# Mutating a nanobody against an Oscillospiraceae methyltransferase

Target methyltransferase (possibly a single domain): MHEESRDKIFVELFFPAGEKIYEARLPLDLRIHEITLLLSKLMEEIVPGSYKARGPAVLCDRKSGSIFSGVKTPRELGWKNGIQLLLL

Starting nanobody: QVQLVESGGGSVQAGGSLRLSCAASGSISDDTIMAWFRQAPGKGREGVAVIHILILRRDAVKGRFTISQDNAKNTLYLQMNSLKPEDTAMYYCAAARGGTVLSVLRNPDLVDYWGQGTQVTVSS

Folding the sequences together gives this model.
Amino acid sequence: MHEESRDKIFVELFFPAGEKIYEARLPLDLRIHEITLLLSKLMEEIVPGSYKARGPAVLCDRKSGSIFSGVKTPRELGWKNGIQLLLL
Amino acid sequence: QVQLVESGGGSVQAGGSLRLSCAASGSISDDTIMAWFRQAPGKGREGVAVIHILILRRDAVKGRFTISQDNAKNTLYLQMNSLKPEDTAMYYCAAARGGTVLSVLRNPDLVDYWGQGTQVTVSS
């Protein structure tokens, strides 16, 4: 797979175990399951013990509570800058 | 190799704003962590804001400073609002090829490339 796009989207990430909202830039063309794993590894560094590197993190739309399809990308899902995400 | 050149520093009254720019020459990979550090006279360099996938800022500048990056032009920015006299310092652009956003923010020894610095002076 070539890295065909460097397009990024700004998101607000709510991470309940860290009790904070984080700012992040995420690739528009990376699949949600890959983004979720990446975010869980990053949050584990911020809040040790919150996830294991291969834990069952779940990425949701914070406003609706809906779980994003893991096989879709942010571009395919139509994410816009400032989307509020919930990482469980 | 990477060269970093800062610009946009200057003198401003308290409450004012400045926008710092850092032009990076050479190839900046997606795994490179970019940061702004500052150094007041007689003090060590301290991390101000770091950007990679996560964006972190030191508590003293949260809500006032915004770090951003234009990957198409290899340019890093620091928007500095509501400036205070204690923000007076030499500001440095920094790039790290290893570490994490948290470790780089806390430890200038993890920085691989430094700019020459640009002076920010905030008067009462």

The target site combined helical residues (Leu38, Leu39, Leu42, Met43, Glu45, Ile46), strand residues (Lys8, Phe10, Lys20, Tyr22 through Leu26) and loop residues Glu3 and Asp7. Numbering runs sequentially along each chain, with no antibody scheme.

All structures and binding effects here came from a prediction model, not a laboratory test. Each variant mutated the incumbent, the best nanobody so far, and was compared with it. The starting design had no reliable pose on the target.

## Variant 1

With Ile55 to Thr in CDR2 and Thr100 to Gly in CDR3, the binder was predicted to bind less tightly. Both mutations removed side-chain bulk, but neither design docked convincingly, so contacts could not explain the decline.

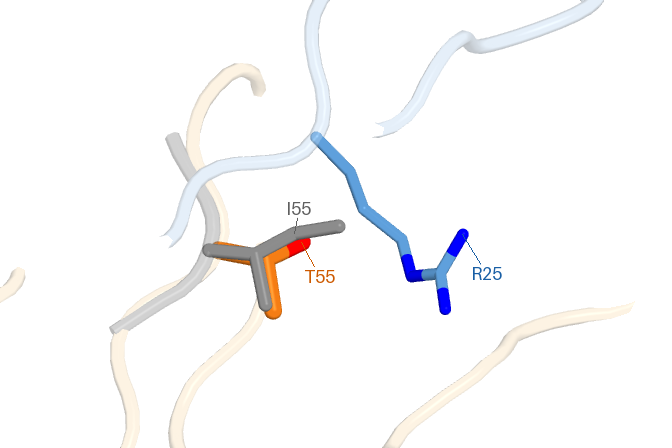
Ile55 to Thr near target Arg25, with the old binder laid onto the new pose (old side chain gray, new orange, target residues blue). In every panel, a dashed line is a polar contact in that particular model; the discussion ignores those that don't recur across predictions.

## Variant 2

Modelling Ile53 to Pro and Leu54 to His, both in CDR2, suggested poorer binding. Proline cannot donate a backbone hydrogen bond and histidine is more polar than leucine, but with placement still uncertain, neither could be blamed.

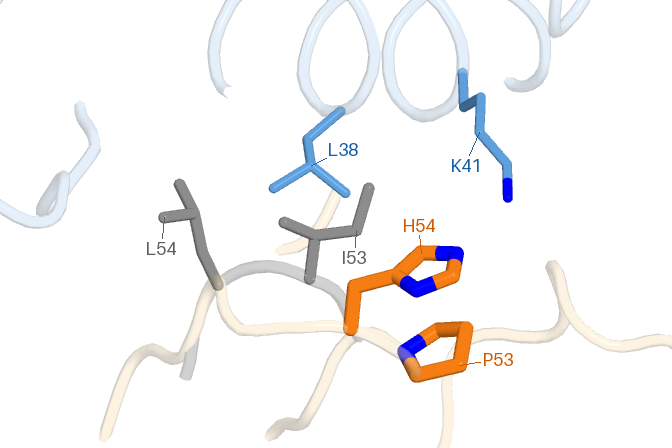
Ile53 to Pro and Leu54 to His near target Leu38 and Lys41, with the old binder laid onto the new pose.

## Variant 3

There was reason to expect that Leu54 to Asp, Thr100 to Arg and Leu102 to His made binding weaker. Charged or polar groups entered CDR2 and CDR3, and again no dependable pose emerged. The starting design remained the incumbent.

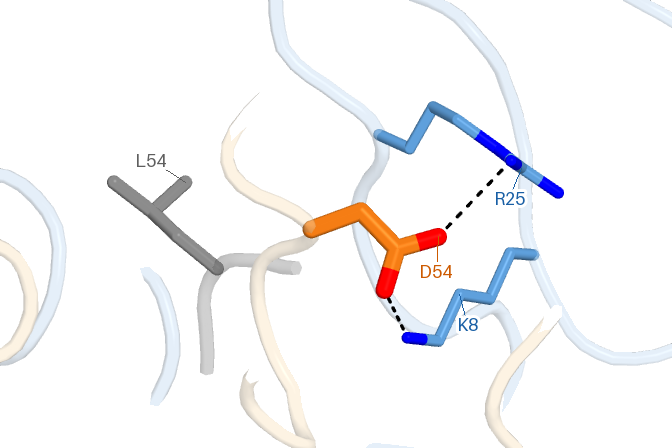
Leu54 to Asp near target Lys8 and Arg25, with the old binder laid onto the new pose.

## Variant 4

Ile53 to Val was predicted to enhance affinity, and this variant became the incumbent. A well-defined pose appeared, with Val53 making a backbone-to-backbone hydrogen bond to target Arg25 and resting against target Leu38 and Leu42. Valine keeps isoleucine's strand-friendly branching but is one carbon smaller, which plausibly let CDR2 settle between the target's strand and helix.

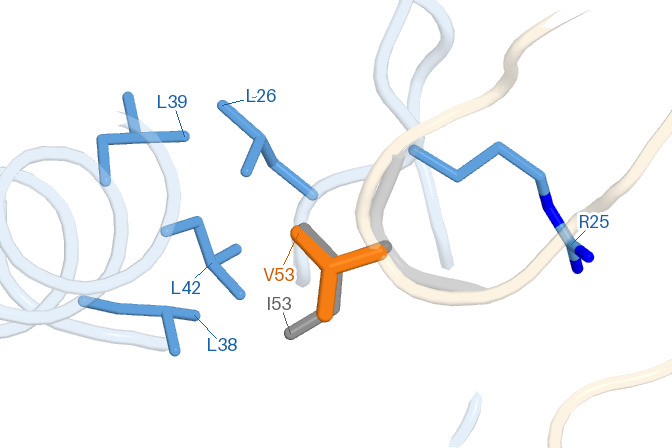
Ile53 to Val beside target Arg25, Leu38 and Leu42.

## Variant 5

With His52 to Gly engineered into CDR2, the target was expected to find an essentially unchanged partner. Either residue only grazed target Arg25. Elsewhere, binder Asp30 gained contact with target Arg6 and Lys8, and binder Thr100 hydrogen-bonded to target Glu45. Meanwhile, binder Leu54 lost target Ile46 and binder Ile55 lost target Phe10. These shifts may have cancelled out, and the incumbent stayed.

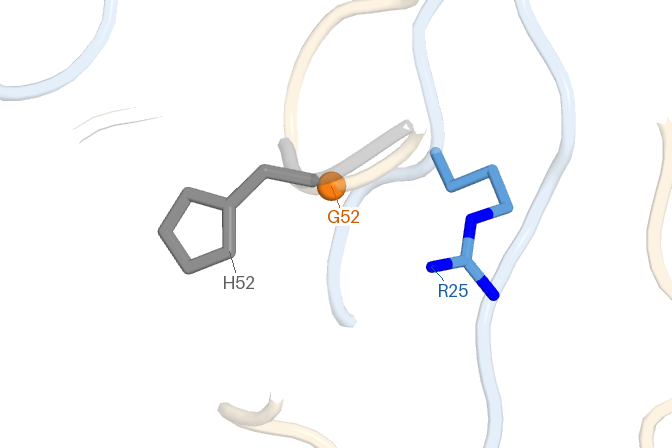
His52 to Gly beside target Arg25.

## Variant 6

With Leu56 to Arg, Arg57 to Lys and Thr100 to Asp, the binder appeared in the model to bind far less tightly. Leu56 had leaned on target Tyr22, Arg57 had formed a salt bridge with target Glu23, and Thr100 had touched target Glu45. The variant had no trustworthy pose. Losing a hydrophobic partner for the tyrosine, or bringing an acid toward the glutamate, could each have contributed.

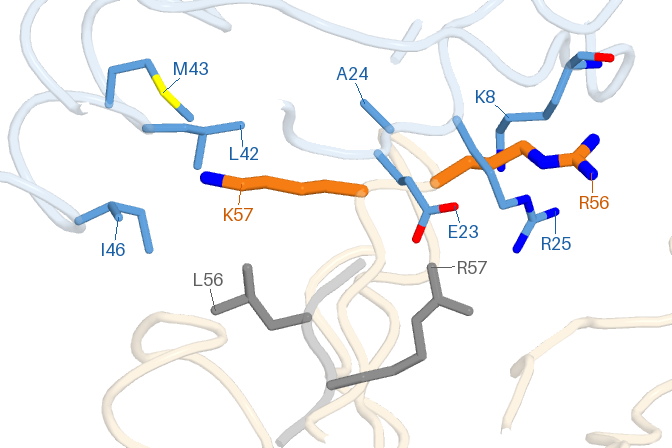
Leu56 to Arg and Arg57 to Lys, laid onto the earlier design's pose, with target residues including Glu23, Ala24 and Arg25.

## Variant 7

The calculation for Asp30 to Glu in CDR1, Leu54 to Phe and Arg57 to Ser suggested poorer binding, and the pose became uncertain. Asp30 had made no steady contact, whereas Leu54 had nestled against target Leu42, Met43 and Ile46. A rigid aromatic ring may have fitted that patch badly, although the Arg57 salt bridge was removed too.

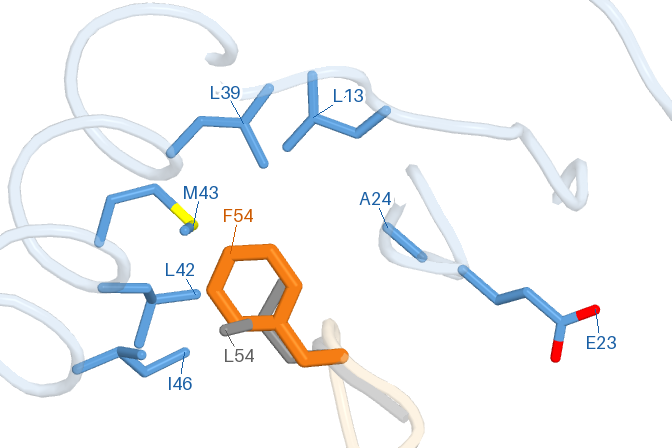
Leu54 to Phe among target residues including Leu42, Met43 and Ile46.

## Variant 8

Asp30 to Ala, Ile51 to Val and Thr100 to Asn were together expected to make binding much weaker. Binder Ile51 had lain against target Arg25, and Thr100 against target Glu45. No convincing pose survived. Valine may have been too short to reach the arginine, and asparagine lacks threonine's methyl group, but the effects could not be separated.

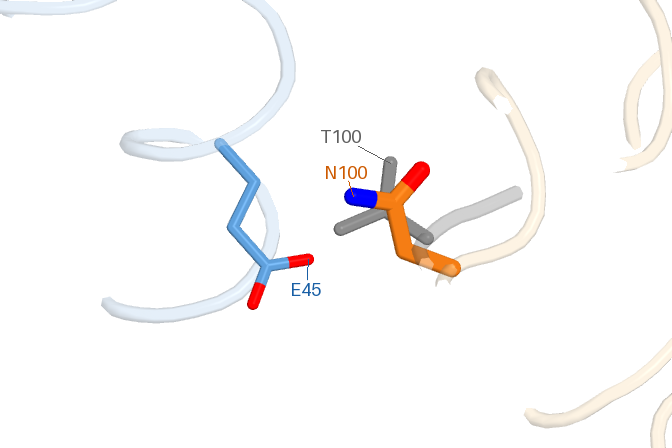
Thr100 to Asn beside target Glu45.

## Variant 9

The prediction for Val53 to Ile with Arg97 to Glu in CDR3 was reduced affinity. Arg97 had no lasting target contact, while Val53 had engaged the target's Arg25 backbone, Leu38 and Leu42. The binder again lacked a clear placement, as the starting design had with Ile53, although the charge reversal might also have mattered.

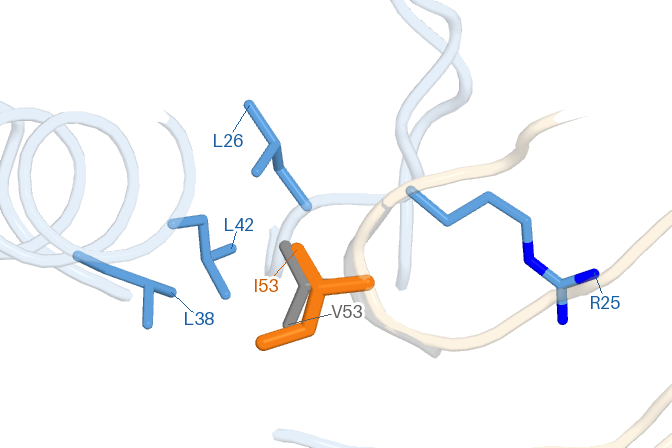
Val53 to Ile beside target Arg25, Leu38 and Leu42.

## Variant 10

Given Arg57 to Asn and Arg97 to Val, the target was predicted to find a tighter partner, and both mutations were carried forward. The salt bridge to target Glu23 disappeared, neither new residue touched the target consistently, and binder His52 gained a hydrogen bond to target Arg25 involving the backbone. The salt bridge was evidently dispensable. The contacts only partly explained the gain, which may have come from a subtle reseating of CDR2.

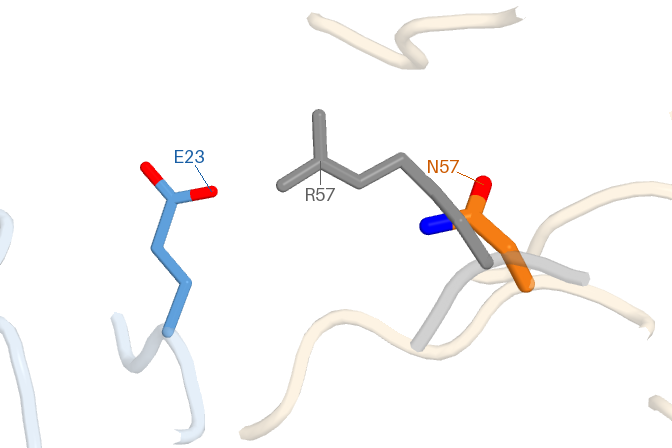
Arg57 to Asn beside target Glu23.

## Variant 11

With His52 to Gly, Val101 to Pro and Leu102 to Tyr, the binder was computed to bind far more tightly, giving a new incumbent. Gly52 gave up the hydrogen bond to target Arg25 and merely brushed it. Pro101 lightly touched target Leu42, where valine had made no steady contact. Tyr102 kept leucine's contact with target Ile46 and added target Glu45, while binder Thr100 picked up target Leu42.

Tyrosine's broad ring probably covered more of the helix, and proline may have stiffened CDR3. Gly52 alone had been neutral in an earlier background, but no mutation could be given sole credit here.

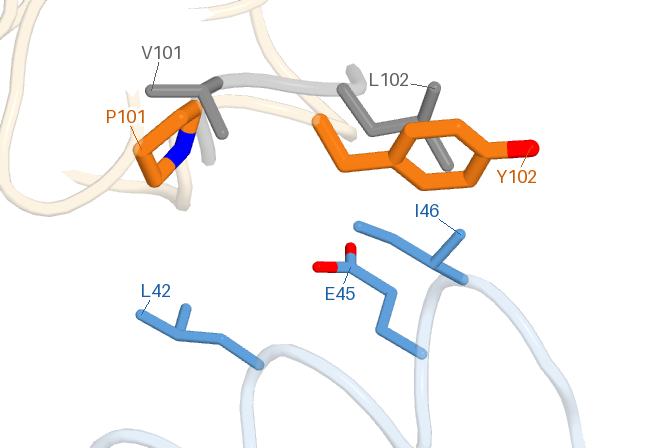
Leu102 to Tyr and Val101 to Pro beside target Leu42, Glu45 and Ile46.

## Variant 12

Modelling Ile51 to Val, Gly52 to Leu and Tyr102 to Ile suggested much poorer binding, with no reliable pose. The mutations shortened the side chain lying on target Arg25, added bulk next door, and removed the ring covering target Glu45 and Ile46. Any of these could have unsettled the interface.

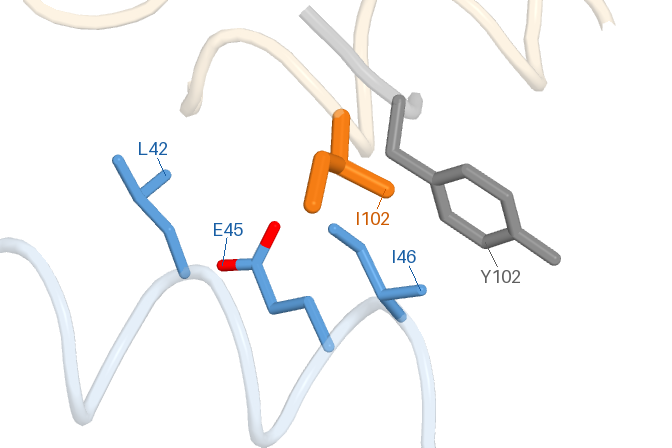
Tyr102 to Ile beside target Leu42, Glu45 and Ile46.

## Variant 13

There was reason to expect that Leu54 to Trp and Tyr102 to Val made binding far weaker. Leu54 had sat against target Leu42 and Met43, and Tyr102 against target Glu45 and Ile46. The model could no longer place the binder firmly. Tryptophan was perhaps too large for its spot and valine too small, disturbing the hold of both loops on the helix.

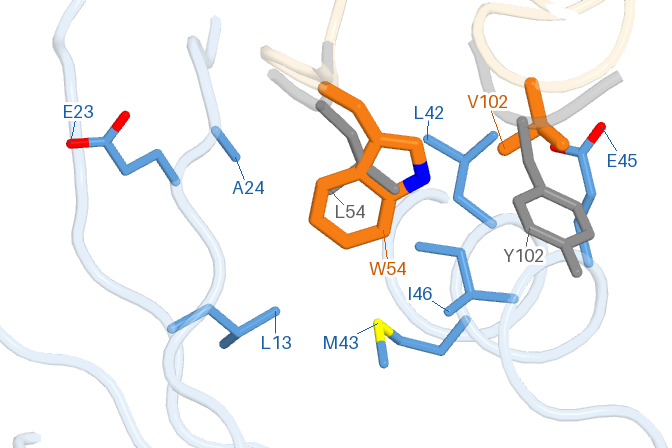
Leu54 to Trp and Tyr102 to Val near target Leu42, Met43, Glu45 and Ile46.

## Variant 14

Asp30 to Asn, Leu54 to Ile and Tyr102 to Val were predicted to reduce affinity sharply, and docking was again uncertain. Asp30 had touched target Lys8 while sitting near the like-charged target Asp7. Any relief from neutralizing it was apparently outweighed by altered branching at position 54, loss of the tyrosine, or both.

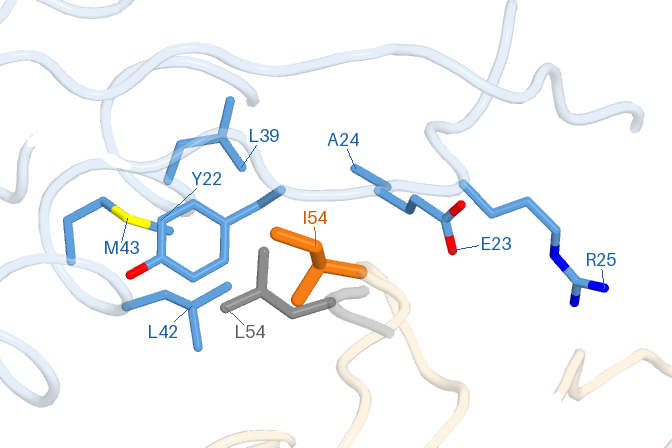
Leu54 to Ile among target residues including Leu39, Leu42 and Met43.

## Variant 15

With Val53 to Leu and Asp59 to Leu in CDR2, the target was expected to find a much looser partner. Leu53 kept the backbone bond to target Arg25 and the contacts with target Leu38 and Leu42, and additionally reached target Leu26 and Leu39. Position 59 lost its faint contact with target Lys20. These contacts did not explain the drop, though crowding at 53 or loss of the aspartate's charge might have.

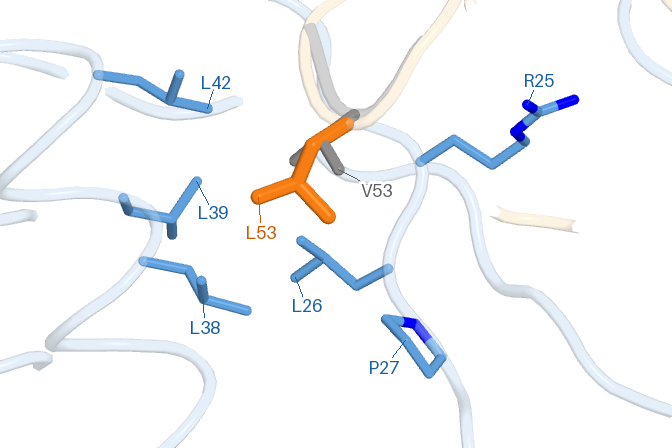
Val53 to Leu among target Arg25, Leu26, Leu38, Leu39 and Leu42.

## Variant 16

With Thr32 to Tyr in CDR1, Val53 to Ile and Thr100 to Ser, the binder was predicted to bind less tightly. Position 32 made no steady contact either way. Ile53 retained the target's Arg25 backbone and Leu42 but lost Leu38. Ser100 kept the hydrogen bond to target Glu45 but no longer packed against it or target Leu42, suggesting that threonine's methyl group had been useful.

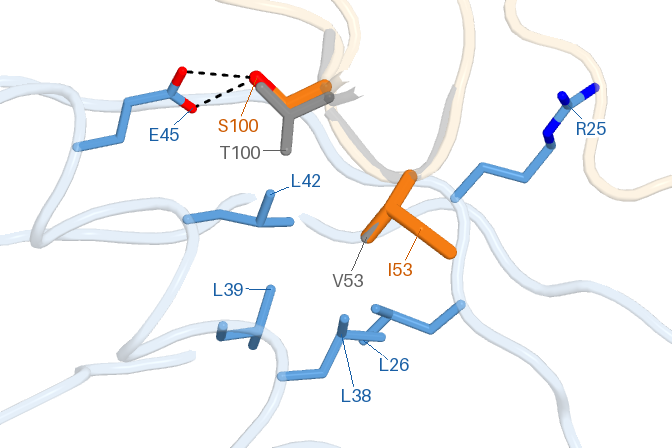
Val53 to Ile and Thr100 to Ser near target Arg25, Leu38, Leu42 and Glu45.

## The best design and what the target wants

Variant 11 was best overall, with a confidently modelled interface and far better predicted binding than the start. It carried His52 to Gly, Ile53 to Val, Arg57 to Asn, Arg97 to Val, Val101 to Pro and Leu102 to Tyr.

Final nanobody: QVQLVESGGGSVQAGGSLRLSCAASGSISDDTIMAWFRQAPGKGREGVAVIGVLILNRDAVKGRFTISQDNAKNTLYLQMNSLKPEDTAMYYCAAAVGGTPYSVLRNPDLVDYWGQGTQVTVSS

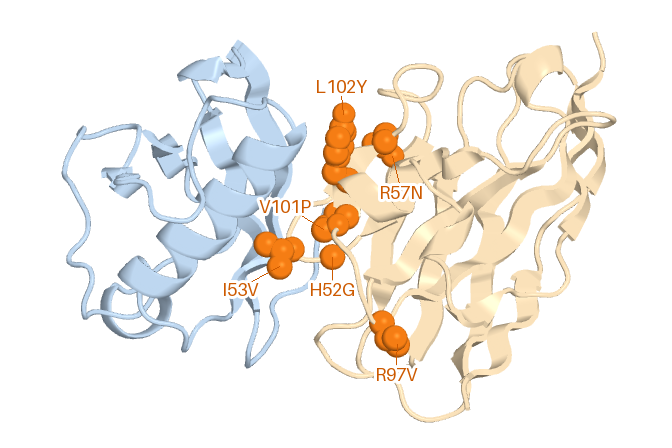
The whole final complex, with the target pale blue, the binder pale orange and side chains that differ from the start as orange spheres.

The predictions favored a hydrophobic CDR2 running along the target's strand, with binder Val53 and Ile55 bonded backbone to backbone with target Arg25 and Glu23. Compact Val53 and medium-sized Leu54 met the helix. Binder Ile51 covered target Arg25, Ile55 covered target Phe10, Glu23 and Ala24, and Leu56 covered target Tyr22. Framework Gln69 also hydrogen-bonded to target Arg25.

In CDR3, they favored Thr100, offering both a hydroxyl and a methyl beside target Glu45 and Leu42, followed by Pro101 and a broad Tyr102 over target Glu45 and Ile46. A salt bridge from binder position 57 was unnecessary.

Disfavored designs had larger side chains at binder position 53, replacements for Leu54 or Thr100, valine at 51, or isoleucine or valine in place of Tyr102. All of those came with other mutations, so the best-isolated preference was valine over isoleucine at 53.